Building a minibinder for a phosphopantetheine–protein transferase

How does a small protein hold on to a surface that offers several kinds of chemistry at once? The target is a phosphopantetheine–protein transferase from Cyanophyceae, an enzyme of the family that loads carrier proteins with their phosphopantetheine arm. The site has an exposed strand edge that can pair backbone to backbone, a greasy patch rich in aromatic rings, and charged residues of both signs scattered between them. A binder must bury nonpolar side chains without stranding charges.

The target chain reads: MSLDTKLASDEIKGLGIDLAYIPWMTKLVEGYDRETLKLLFTAKEIDCCQSSSYPHRDFTVCFATKEAVAKAFGTGITEDIEWNQIEAHLTQDKLTICLHGRANVLAKRATIYLWKARWWHWDEHVLVHALAI

The starting binder, 92 residues long, reads: RRRRRRIRISFSVRTEEAFERSFEEVLENGQKPRPASAPGEGELSFRIRATGSEAEEILRRLEAVAERRPELPPLSEEALRALARELAAILQ

Modelled complex:
């Protein structure tokens, strides 16, 4: 076990996991325009996903990431957080998380200073986990 | 001697209807993300406590379950409960 892995294991504040089905996200993304999708996704997420080789898979990863992050907060997450305050950055095989506004404030209150995420894709499914550290 | 911290691991799965309802609520009302622990109709969730090393093992096992079920249909209530039982066996 590397030193970084050992430190992350000892300092983990929460772990959220989401399993999502790409065809459901496909139906949603194809059914709504950009301004409507911005209620759920940031402009950067939409632009990155739409320019991807697998747009609907990548939208599914972004959505699952938001769910995983919300779960990682445990019972401390409140109604003041909006979906687009949890932003996923997916570049090839690397997934990173950026919190904005109120979500960032609440993370700091919960002593969460770092987010690590990983994702996995098989067939029509995506699994994402988010570690709060 | 310090004990290792236990963290809360939260996991949930949804039926198609629950997924669609969540999004429709966002569109109509600007709903915020739900707290991870609040299961709704058509959603099953699990919450466990684990050390960081236990969490890594749990993730590895969950990935293995997901990989061997490559043709998950649209999840009916029965399928959701069956999947939940498989995952619960791993997470306990």
């Amino acid at each position: 076990m590397s030193l970084d892995t050992k430190l992350a294991s000892d300092e983990i504040k929460g772990l959220g996991i989401d399993l999502a089905y790409i065809p459901w996200m496909t139906k949603l993304v194809e059914g709504y325009d950009r301004e409507t999708l911005k209620l759920l996704f940031t402009a950067k997420e939409i632009d990155c996903c739409q320019s991807s080789s697998y747009p609907h898979r990548d939208f599914t990863v972004c959505f699952a990431t938001k769910e995983a992050v919300a779960k990682a907060f445990g019972t401390g997450i409140t109604e003041d957080i909006e979906w687009n305050q949890i932003e996923a950055h997916l570049t090839q095989d690397k997934l990173t998380i950026c919190l904005h506004g109120r979500a960032n404030v609440l993370a700091k209150r919960a002593t969460i200073y770092l987010w690590k995420a990983r994702w996995w894709h098989w067939d029509e499914h995506v699994l994402v986990h988010a570690l709060a550290i | 001697r310090r004990r290792r911290r236990r963290i809360r691991i939260s996991f949930s799965v949804r039926t198609e209807e629950a997924f669609e309802r969540s999004f429709e609520e966002v569109l109509e009302n600007g709903q915020k993300p739900r707290p991870a622990s609040a299961p709704g109709e058509g959603e099953l969730s699990f919450r466990i406590r684990a050390t960081g090393s236990e969490a890594e093992e749990i993730l590895r096992r969950l990935e293995a379950v997901a990989e061997r079920r490559p043709e998950l249909p649209p999840l009916s209530e029965e399928a959701l409960r069956a999947l939940a039982r498989e995952l619960a066996a791993i997470l306990q």

The binder's first strand lies along target residues Lys13 to Asp18, its first helix covers Trp24, Leu28 and Phe63, and its second helix faces the strands around Trp120 and His129. No laboratory test stands behind what follows: the structures are computed, and every effect on binding is a model's prediction. Each design is compared with the baseline, the best design so far, and its mutations are kept only if it is predicted to bind more strongly.

Could I7V/F23R/P33M/E71L cost the binder some of its grip on the target? In the baseline, strand residue Ile7 packs against Ile12, Lys13 and Gly14, helix residue Phe23 against Leu28, Tyr32 and Leu40, and loop residue Pro33 against Trp83; Glu71 has no lasting contact. Yes, the grip is predicted to loosen. Met33 and Leu71 gain contacts, but Val7 loses Lys13, and Arg23 keeps only a hydrogen bond to Tyr32. Putting a charge where an aromatic ring sat among nonpolar residues may be part of the cost.

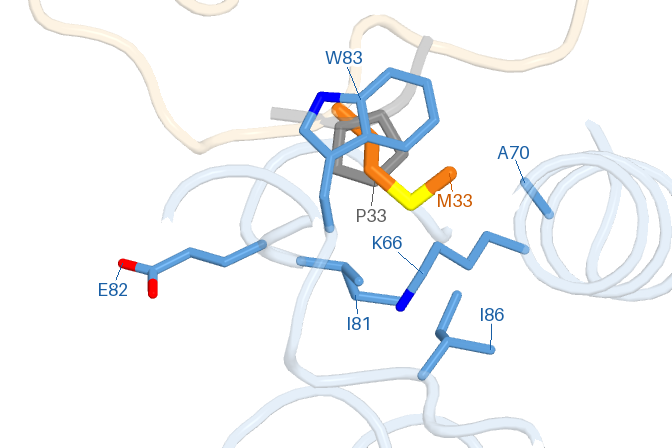
P33M in close-up, with the old side chain gray, the new one orange and target residues, including Ile81 and Trp83, blue. Dashes in these pictures mark polar contacts in a single prediction; only those that persist from model to model count as bonds in the text.

Would S10A/K32R/L72R leave the binder binding any differently from the baseline? Ser10 pairs its backbone with Leu15 and Ile17 and rests on Lys71. Lys32, in a loop, forms a salt bridge with Glu82, and Leu72 packs on His125. Yes, more weakly, by prediction. The model settles on no reliable placement for this variant, so its new contacts can't be read. Arginine in place of a nonpolar leucine is one plausible problem, though not an isolated one.

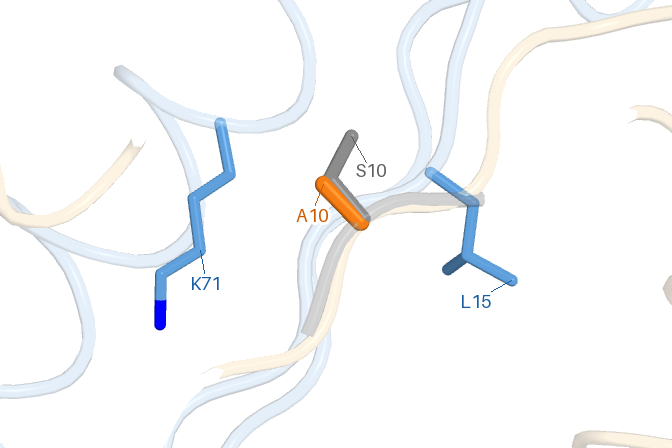
S10A in close-up, with target residues Leu15 and Lys71.

Does F11Y/R14S/E67R favour binding or disfavour it? Phe11 packs on Ile17 and Leu19 of the target strand, Arg14 forms a salt bridge with the target's Glu67, and the binder's own Glu67 grazes Trp120. The prediction is that it disfavours binding. Again the modelled pose is too uncertain to read. Serine has no charge to offer the target's Glu67, which may explain some of the loss.

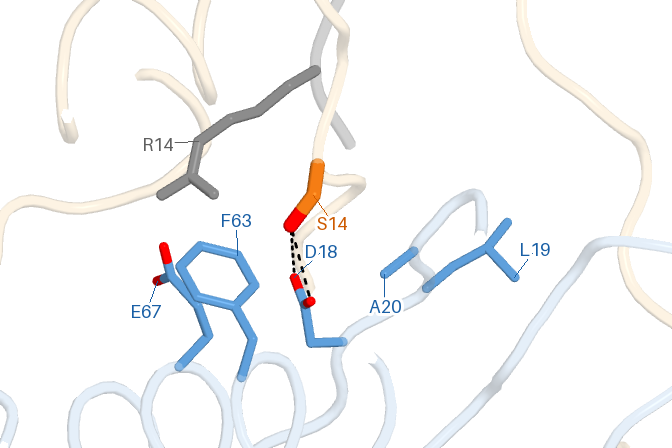
R14S in close-up, with target residues including Leu19, Phe63 and Glu67.

Now take F19W/P33M/L59A/E67D. Phe19 sits in the first helix amid Trp24, Met25, Leu28 and Phe63; Leu59, in the second, packs on Leu15 and His129; Pro33 leans on Trp83, and the binder's Glu67 only grazes Trp120. Is this variant worth synthesizing if the goal is a stronger predicted grip? No, it is predicted to bind less well than the baseline. No trustworthy pose shows why, but alanine is much smaller than leucine and likely buries less at position 59.

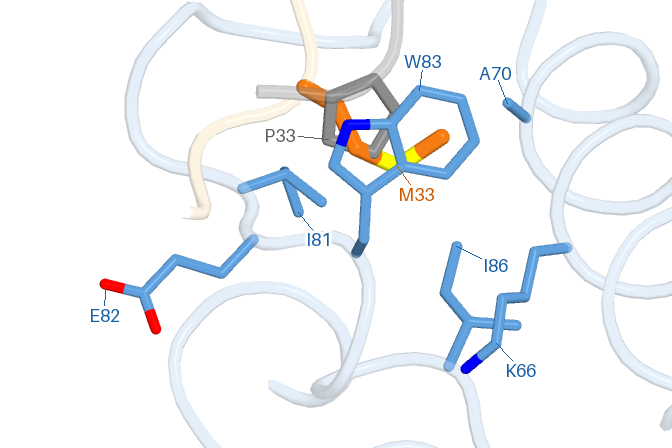
P33M in close-up, with target residues including Ala70, Ile81 and Trp83.

Consider R8K/R34Y/E56N. Arg8 pairs its backbone with Leu15, Glu56 hydrogen-bonds to Ser9, and Arg34 touches nothing steadily. Pick the right word for the variant's predicted binding: stronger or weaker? Weaker, says the model. Even the conservative lysine at position 8 comes in a losing set, but without a dependable pose the contacts don't say which mutation matters.

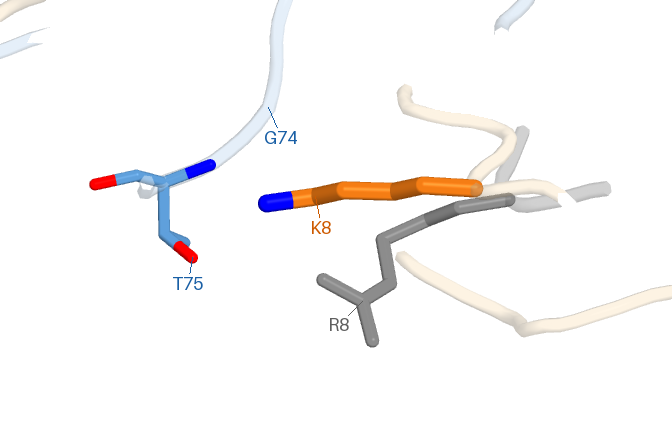
R8K in close-up, with target residues Gly74 and Thr75.

Describe the change in predicted affinity resulting from I9D/E16L/E67F. Ile9 is a strand residue packed on Leu15, Glu16 rests on Trp24 at the start of the first helix, and the binder's Glu67 brushes Trp120. Predicted affinity falls, and by a large margin. The variant's pose is unclear, yet a likely contributor is Asp9, which would set a negative charge against nonpolar Leu15.

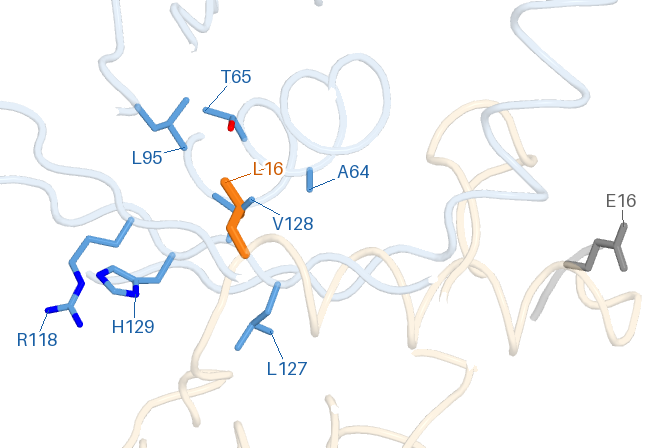
E16L in close-up, the variant laid onto the earlier design's pose, with target residues including Arg118 and Leu127.

Could S10A/T15S/K32R/A66S cost the binder some of its grip? Two of these have appeared before, S10A and K32R, with Ser10 paired to the strand and Lys32 bridged to Glu82. Thr15 barely meets Trp24, and Ala66 packs on Trp120 and Trp122. No, the grip is predicted to tighten, and all four mutations enter the baseline. Ala10 and Ser15 keep their predecessors' contacts, Arg32 forms a backbone hydrogen bond to Trp83, and Ser66 loses its packing. The whole pose shifts, and Arg8 now hydrogen-bonds to the backbones of Lys13 and Phe73. The contacts don't single out a cause.

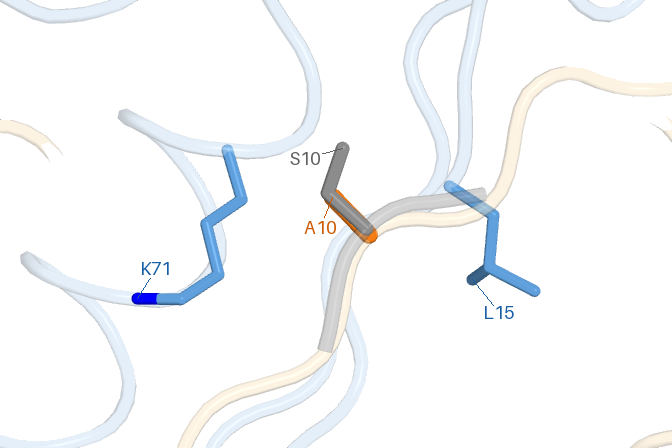
S10A in close-up, with target residues Leu15 and Lys71.

Would S15A/E16D/P35L/E78S leave the binder binding any differently from this new baseline? Glu16 packs on Trp24 and bridges to Lys27, Ser15 and Pro35 make only glancing contact, and Glu78 sits near the like-charged Asp123. Yes, more weakly, the model predicts. That is instructive, because Leu35 gains plenty: packing on Ala70, Ile81 and Trp83, plus backbone hydrogen bonds. But Asp16 loses the bridge to Lys27, perhaps because its side chain is shorter, and Phe19 lets go of Met25.

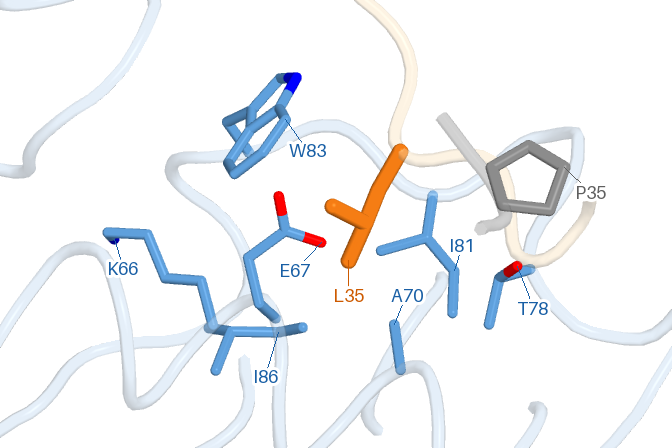
P35L in close-up, the old binder laid onto the new pose, with target residues including Ala70, Ile81 and Trp83.

Does R14Y/P35E/P74V/E86D favour binding or disfavour it? Arg14 is bridged to the target's Glu67. Pro74 packs on His125 and hydrogen-bonds to it through its backbone. Glu86, in the third helix, forms a salt bridge with Arg118 and a hydrogen bond to His129. Pro35 hardly touches the target. It disfavours binding strongly, by prediction. The new pose is not dependable, but tyrosine lacks the positive charge that answers the target's Glu67, a probable part of the loss.

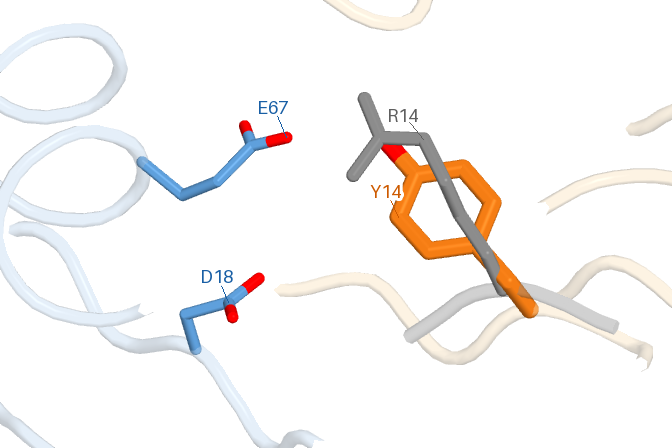
R14Y in close-up, with target residues Asp18 and Glu67.

Next comes F11K/E16F/P73L. Phe11 packs on Ile17 and Leu19, Glu16 on Trp24 with a bridge to Lys27, and Pro73 on Trp24. Does the variant deserve synthesis, if a higher predicted affinity is what we want? No, its predicted binding is far weaker. The model gives no firm pose, though Lys11 would bring a charge to a nonpolar spot, and Phe16 would give up the charge that pairs with Lys27. Either could hurt.

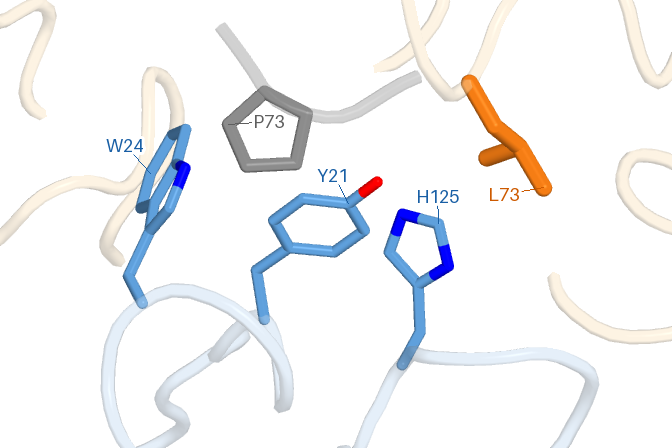
P73L in close-up, the variant laid onto the earlier design's pose, with target residues Tyr21, Trp24 and His125.

What of S22M/N29G/L62I/P70A? None of the four old residues, two in the first helix and two in the second, has a steady contact with the target. Stronger or weaker? Stronger, the model predicts, and the set joins the baseline. Met22 now packs on Phe63 and Trp83, Ile62 on Leu15, and Ala70 on Trp120 and Trp122, while Gly29 still touches nothing. The pose shifts too, and the binder's Glu63 gains a salt bridge with Arg118. Extra nonpolar burial is a reasonable inference, but the share of each mutation is unknown.

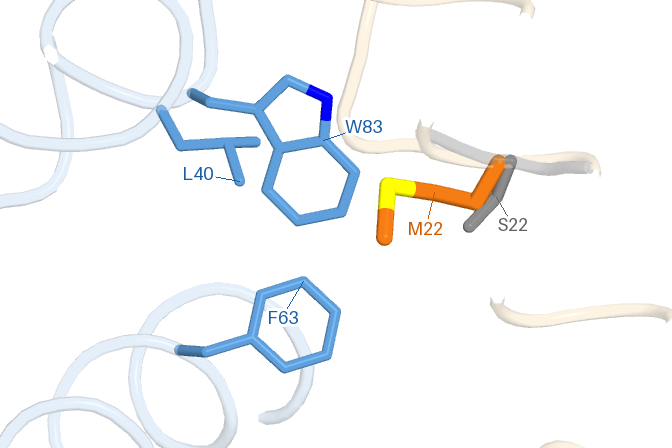
S22M in close-up, with target residues Leu40, Phe63 and Trp83.

Describe the change in predicted affinity resulting from R5F/R8M/F23L/R34D. Arg5 bridges to Glu11, Arg8 pairs its backbone with Leu15 and packs on Gly74, Phe23 fills the space by Leu28, Tyr32 and Leu40, and Arg34 makes faint contacts. Predicted affinity falls. Phe5 loses Glu11, Met8 keeps the backbone pairing but not Gly74, and Leu23 no longer reaches Leu40. Trading away the positive charge opposite Glu11 probably contributes.

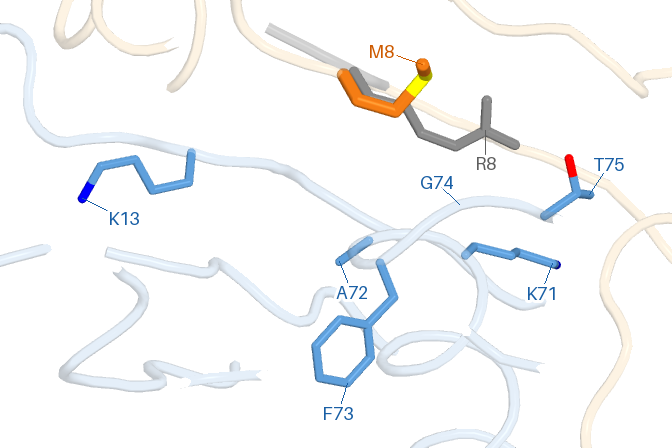
R8M in close-up, with target residues including Lys13, Lys71 and Gly74.

Could P33M/R69L/L72E cost the binder some of its grip? P33M returns in new company. Pro33 now packs on Ala70, Ile81, Glu82, Trp83 and Ile86, Arg69 packs on Trp122, and Leu72 only skims Trp122. No, the grip is predicted to tighten, and these three mutations are carried forward. Met33 keeps every contact, adds Lys66 and gains a backbone hydrogen bond with Ile81. Leu69 stays on Trp122, and Glu72 has no lasting partner. Methionine's longer nonpolar side chain may help at position 33.

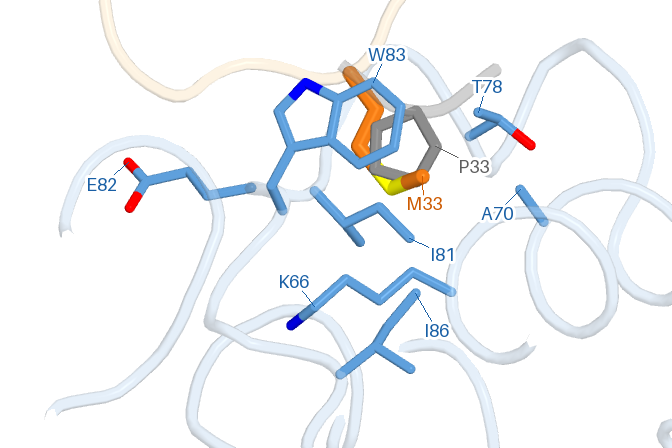
P33M in close-up, with target residues including Lys66, Ile81 and Trp83.

Would V26A/P39Y/S45E leave the binder binding any differently from the baseline? Val26, in the middle of the first helix, packs on Leu39, Leu40 and Trp83; Pro39 and Ser45 touch nothing steadily. Yes, far more weakly, by prediction. Ala26 keeps only Trp83, while Tyr39 finds Lys71 and Glu45 finds nothing. Alanine's smaller side chain likely leaves the two leucines less well covered.

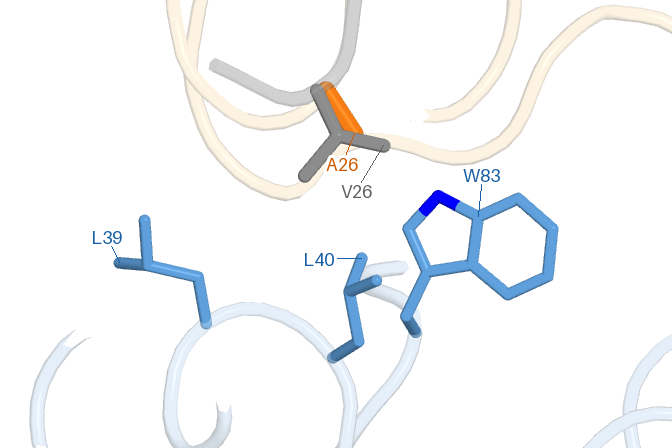
V26A in close-up, with target residues Leu39, Leu40 and Trp83.

Does A10S/R32K/M33L/S66A favour binding or disfavour it? Three of these restore starting residues. Arg32 bridges to Asp80 and hydrogen-bonds to the backbone of Glu79, Met33 packs broadly around Ile81 and Trp83, Ser66 hydrogen-bonds to His129, and Ala10 pairs with the strand. It disfavours binding, and the predicted loss is large. Ser10 changes no contact of its own, but Lys32 loses Glu79, Leu33 loses Lys66, Glu82 and Ile86, and Ala66 loses the bond to His129. Alanine has no polar group in its side chain to replace that last bond, one likely cost among several.

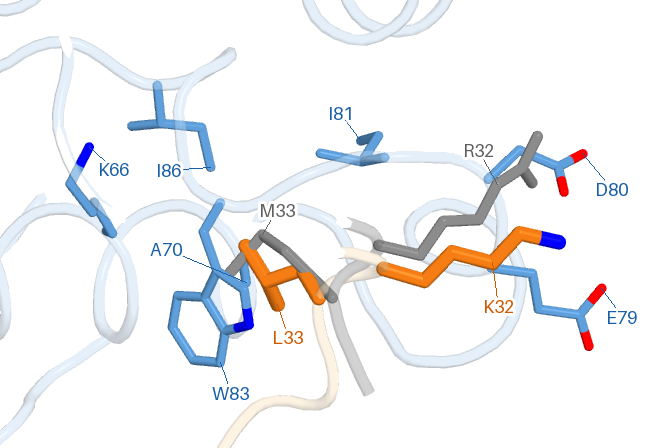
M33L and R32K in close-up, with target residues including Asp80, Ile81 and Trp83.

Look next at R8Q/P35E/E43S/S66H. Arg8 hydrogen-bonds to the backbone of Lys71 as well as pairing along the strand, Ser66 packs on Trp120 and bonds to His129, Pro35 grazes Glu79, and Glu43 is idle. Is the variant worth synthesizing in search of a stronger predicted binder? Probably not; the model expects a weaker grip. His66 actually gains packing on Ile17, Leu127 and His129, but Gln8 loses the bond to Lys71, and Ser12 loses its own bonds there. Glutamine's shorter side chain may be one reason.

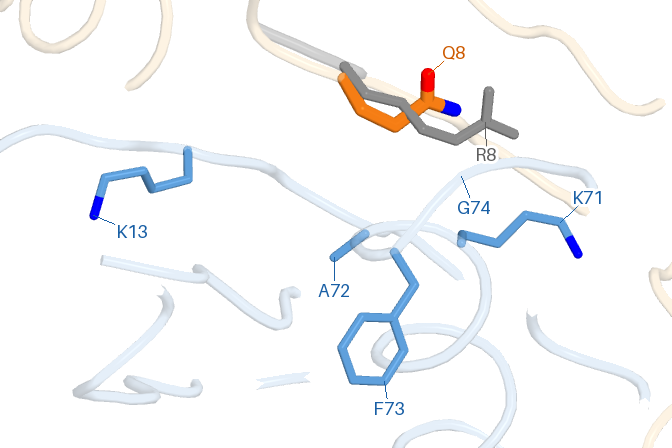
R8Q in close-up, with target residues including Lys13, Lys71 and Gly74.

Then there is F19L/Q31E/E63I/L69F. Phe19 sits on Trp24, Met25, Leu28 and Phe63; Gln31 packs on Leu39 and Glu82 and pairs its backbone with Trp83; Glu63 bridges to Arg118; Leu69 covers Trp122. Stronger or weaker? Much weaker, the model predicts. Leu19 touches the same four residues, yet Glu31 loses Glu82, Ile63 can only pack near Arg118, and Phe69 barely meets Trp122. Losing the negative charge that pairs with Arg118 is a likely contributor.

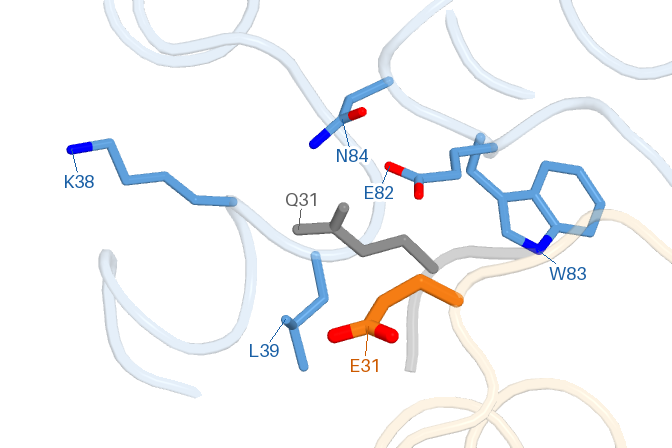
Q31E in close-up, with target residues including Leu39, Glu82 and Trp83.

Describe the change in predicted affinity resulting from I7V/R14I/L69I. Ile7 lightly touches Ile12, Lys13 and Gly14, Arg14 bridges to the target's Glu67, and Leu69 packs on Trp122. Predicted affinity falls by a large margin. Val7 and Ile69 keep their predecessors' contacts. Ile14 trades the salt bridge for packing on Trp24, which makes the lost charge pair the most visible suspect.

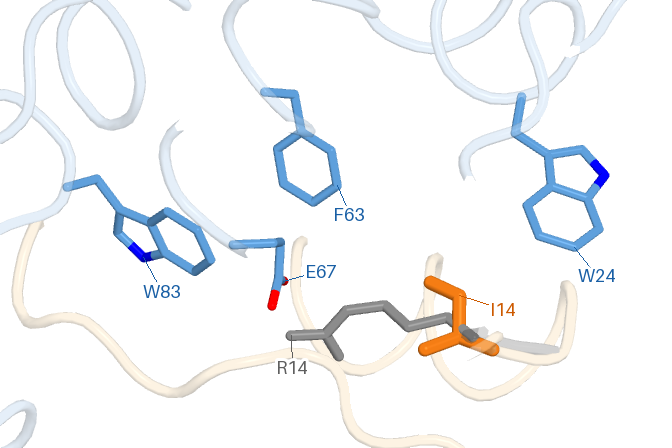
R14I in close-up, with target residues including Trp24, Phe63 and Glu67.

Could S12K/F23R/V26T/M33R cost the binder some of its grip? Ser12 hydrogen-bonds to Lys71, Phe23 and Val26 pack into the patch around Leu28 and Leu40, and Met33 spreads over Ile81 and Trp83. Yes, the grip is predicted to loosen. There are gains: Lys12 pairs its backbone with Ile17 and Leu19, and Arg33 bridges to Asp80. But Lys12 also sits near like-charged Lys71, and Arg23, Thr26 and Arg33 all give up nonpolar packing. Placing polar groups against a greasy surface probably costs more than the new bonds return.

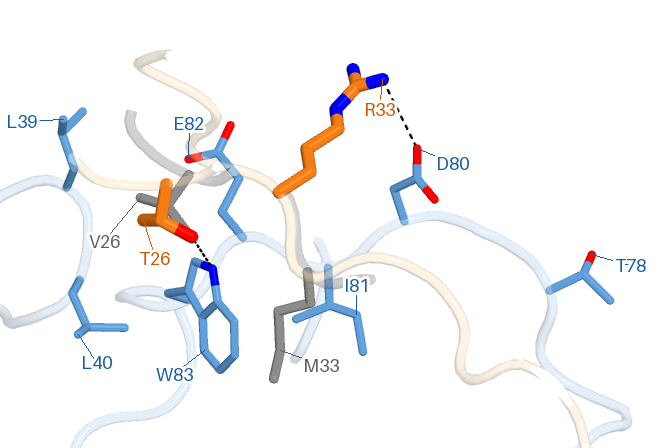
M33R and V26T in close-up, with target residues including Leu40, Asp80 and Trp83.

So which design stands at the end? It is the one that brings in P33M/R69L/L72E on top of the two earlier gains, eleven mutations in all, and it is predicted to bind far more strongly than the start. It reads: RRRRRRIRIAFSVRSEEAFERMFEEVLEGGQRMRPASAPGEGELSFRIRATGSEAEEILRRIEAVSERLAEEPPLSEEALRALARELAAILQ

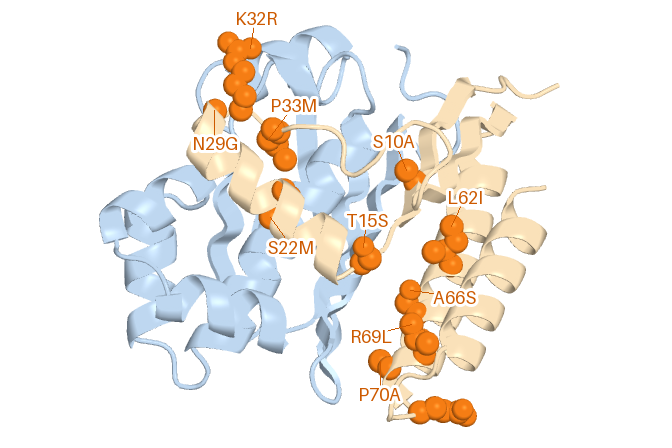
The whole final complex, target pale blue and binder pale orange, with side chains that differ from the start shown as orange spheres.

What, then, does this target want from a binder? The predictions favor a first strand that pairs with Lys13 to Ile17, with nonpolar residues at 9 and 11 and arginine at 8; lysine, methionine and glutamine at 8 all come in weaker sets. They favor a positive charge at 14 to meet the target's Glu67, since serine, tyrosine and isoleucine there all accompany losses. On the first helix, they favor phenylalanine at 19 and 23, valine at 26 and glutamate at 16, and methionine at 22 looks useful. In the loop, arginine at 32 suits Asp80, and methionine at 33 suits the pocket by Ile81 and Trp83, though both also appear in weaker sets. On the second helix, glutamate at 63 answers Arg118, serine at 66 reaches His129, and leucine at 69 covers Trp122.

What is best avoided, as the predictions have it, is a charge set against the nonpolar patches, a shrunken side chain at 26, or the loss of a charge that has a partner. Yet almost every mutation was tried in company, so these are leanings, not proofs, and a gain in contacts alone, as at position 35, does not promise a predicted gain in binding.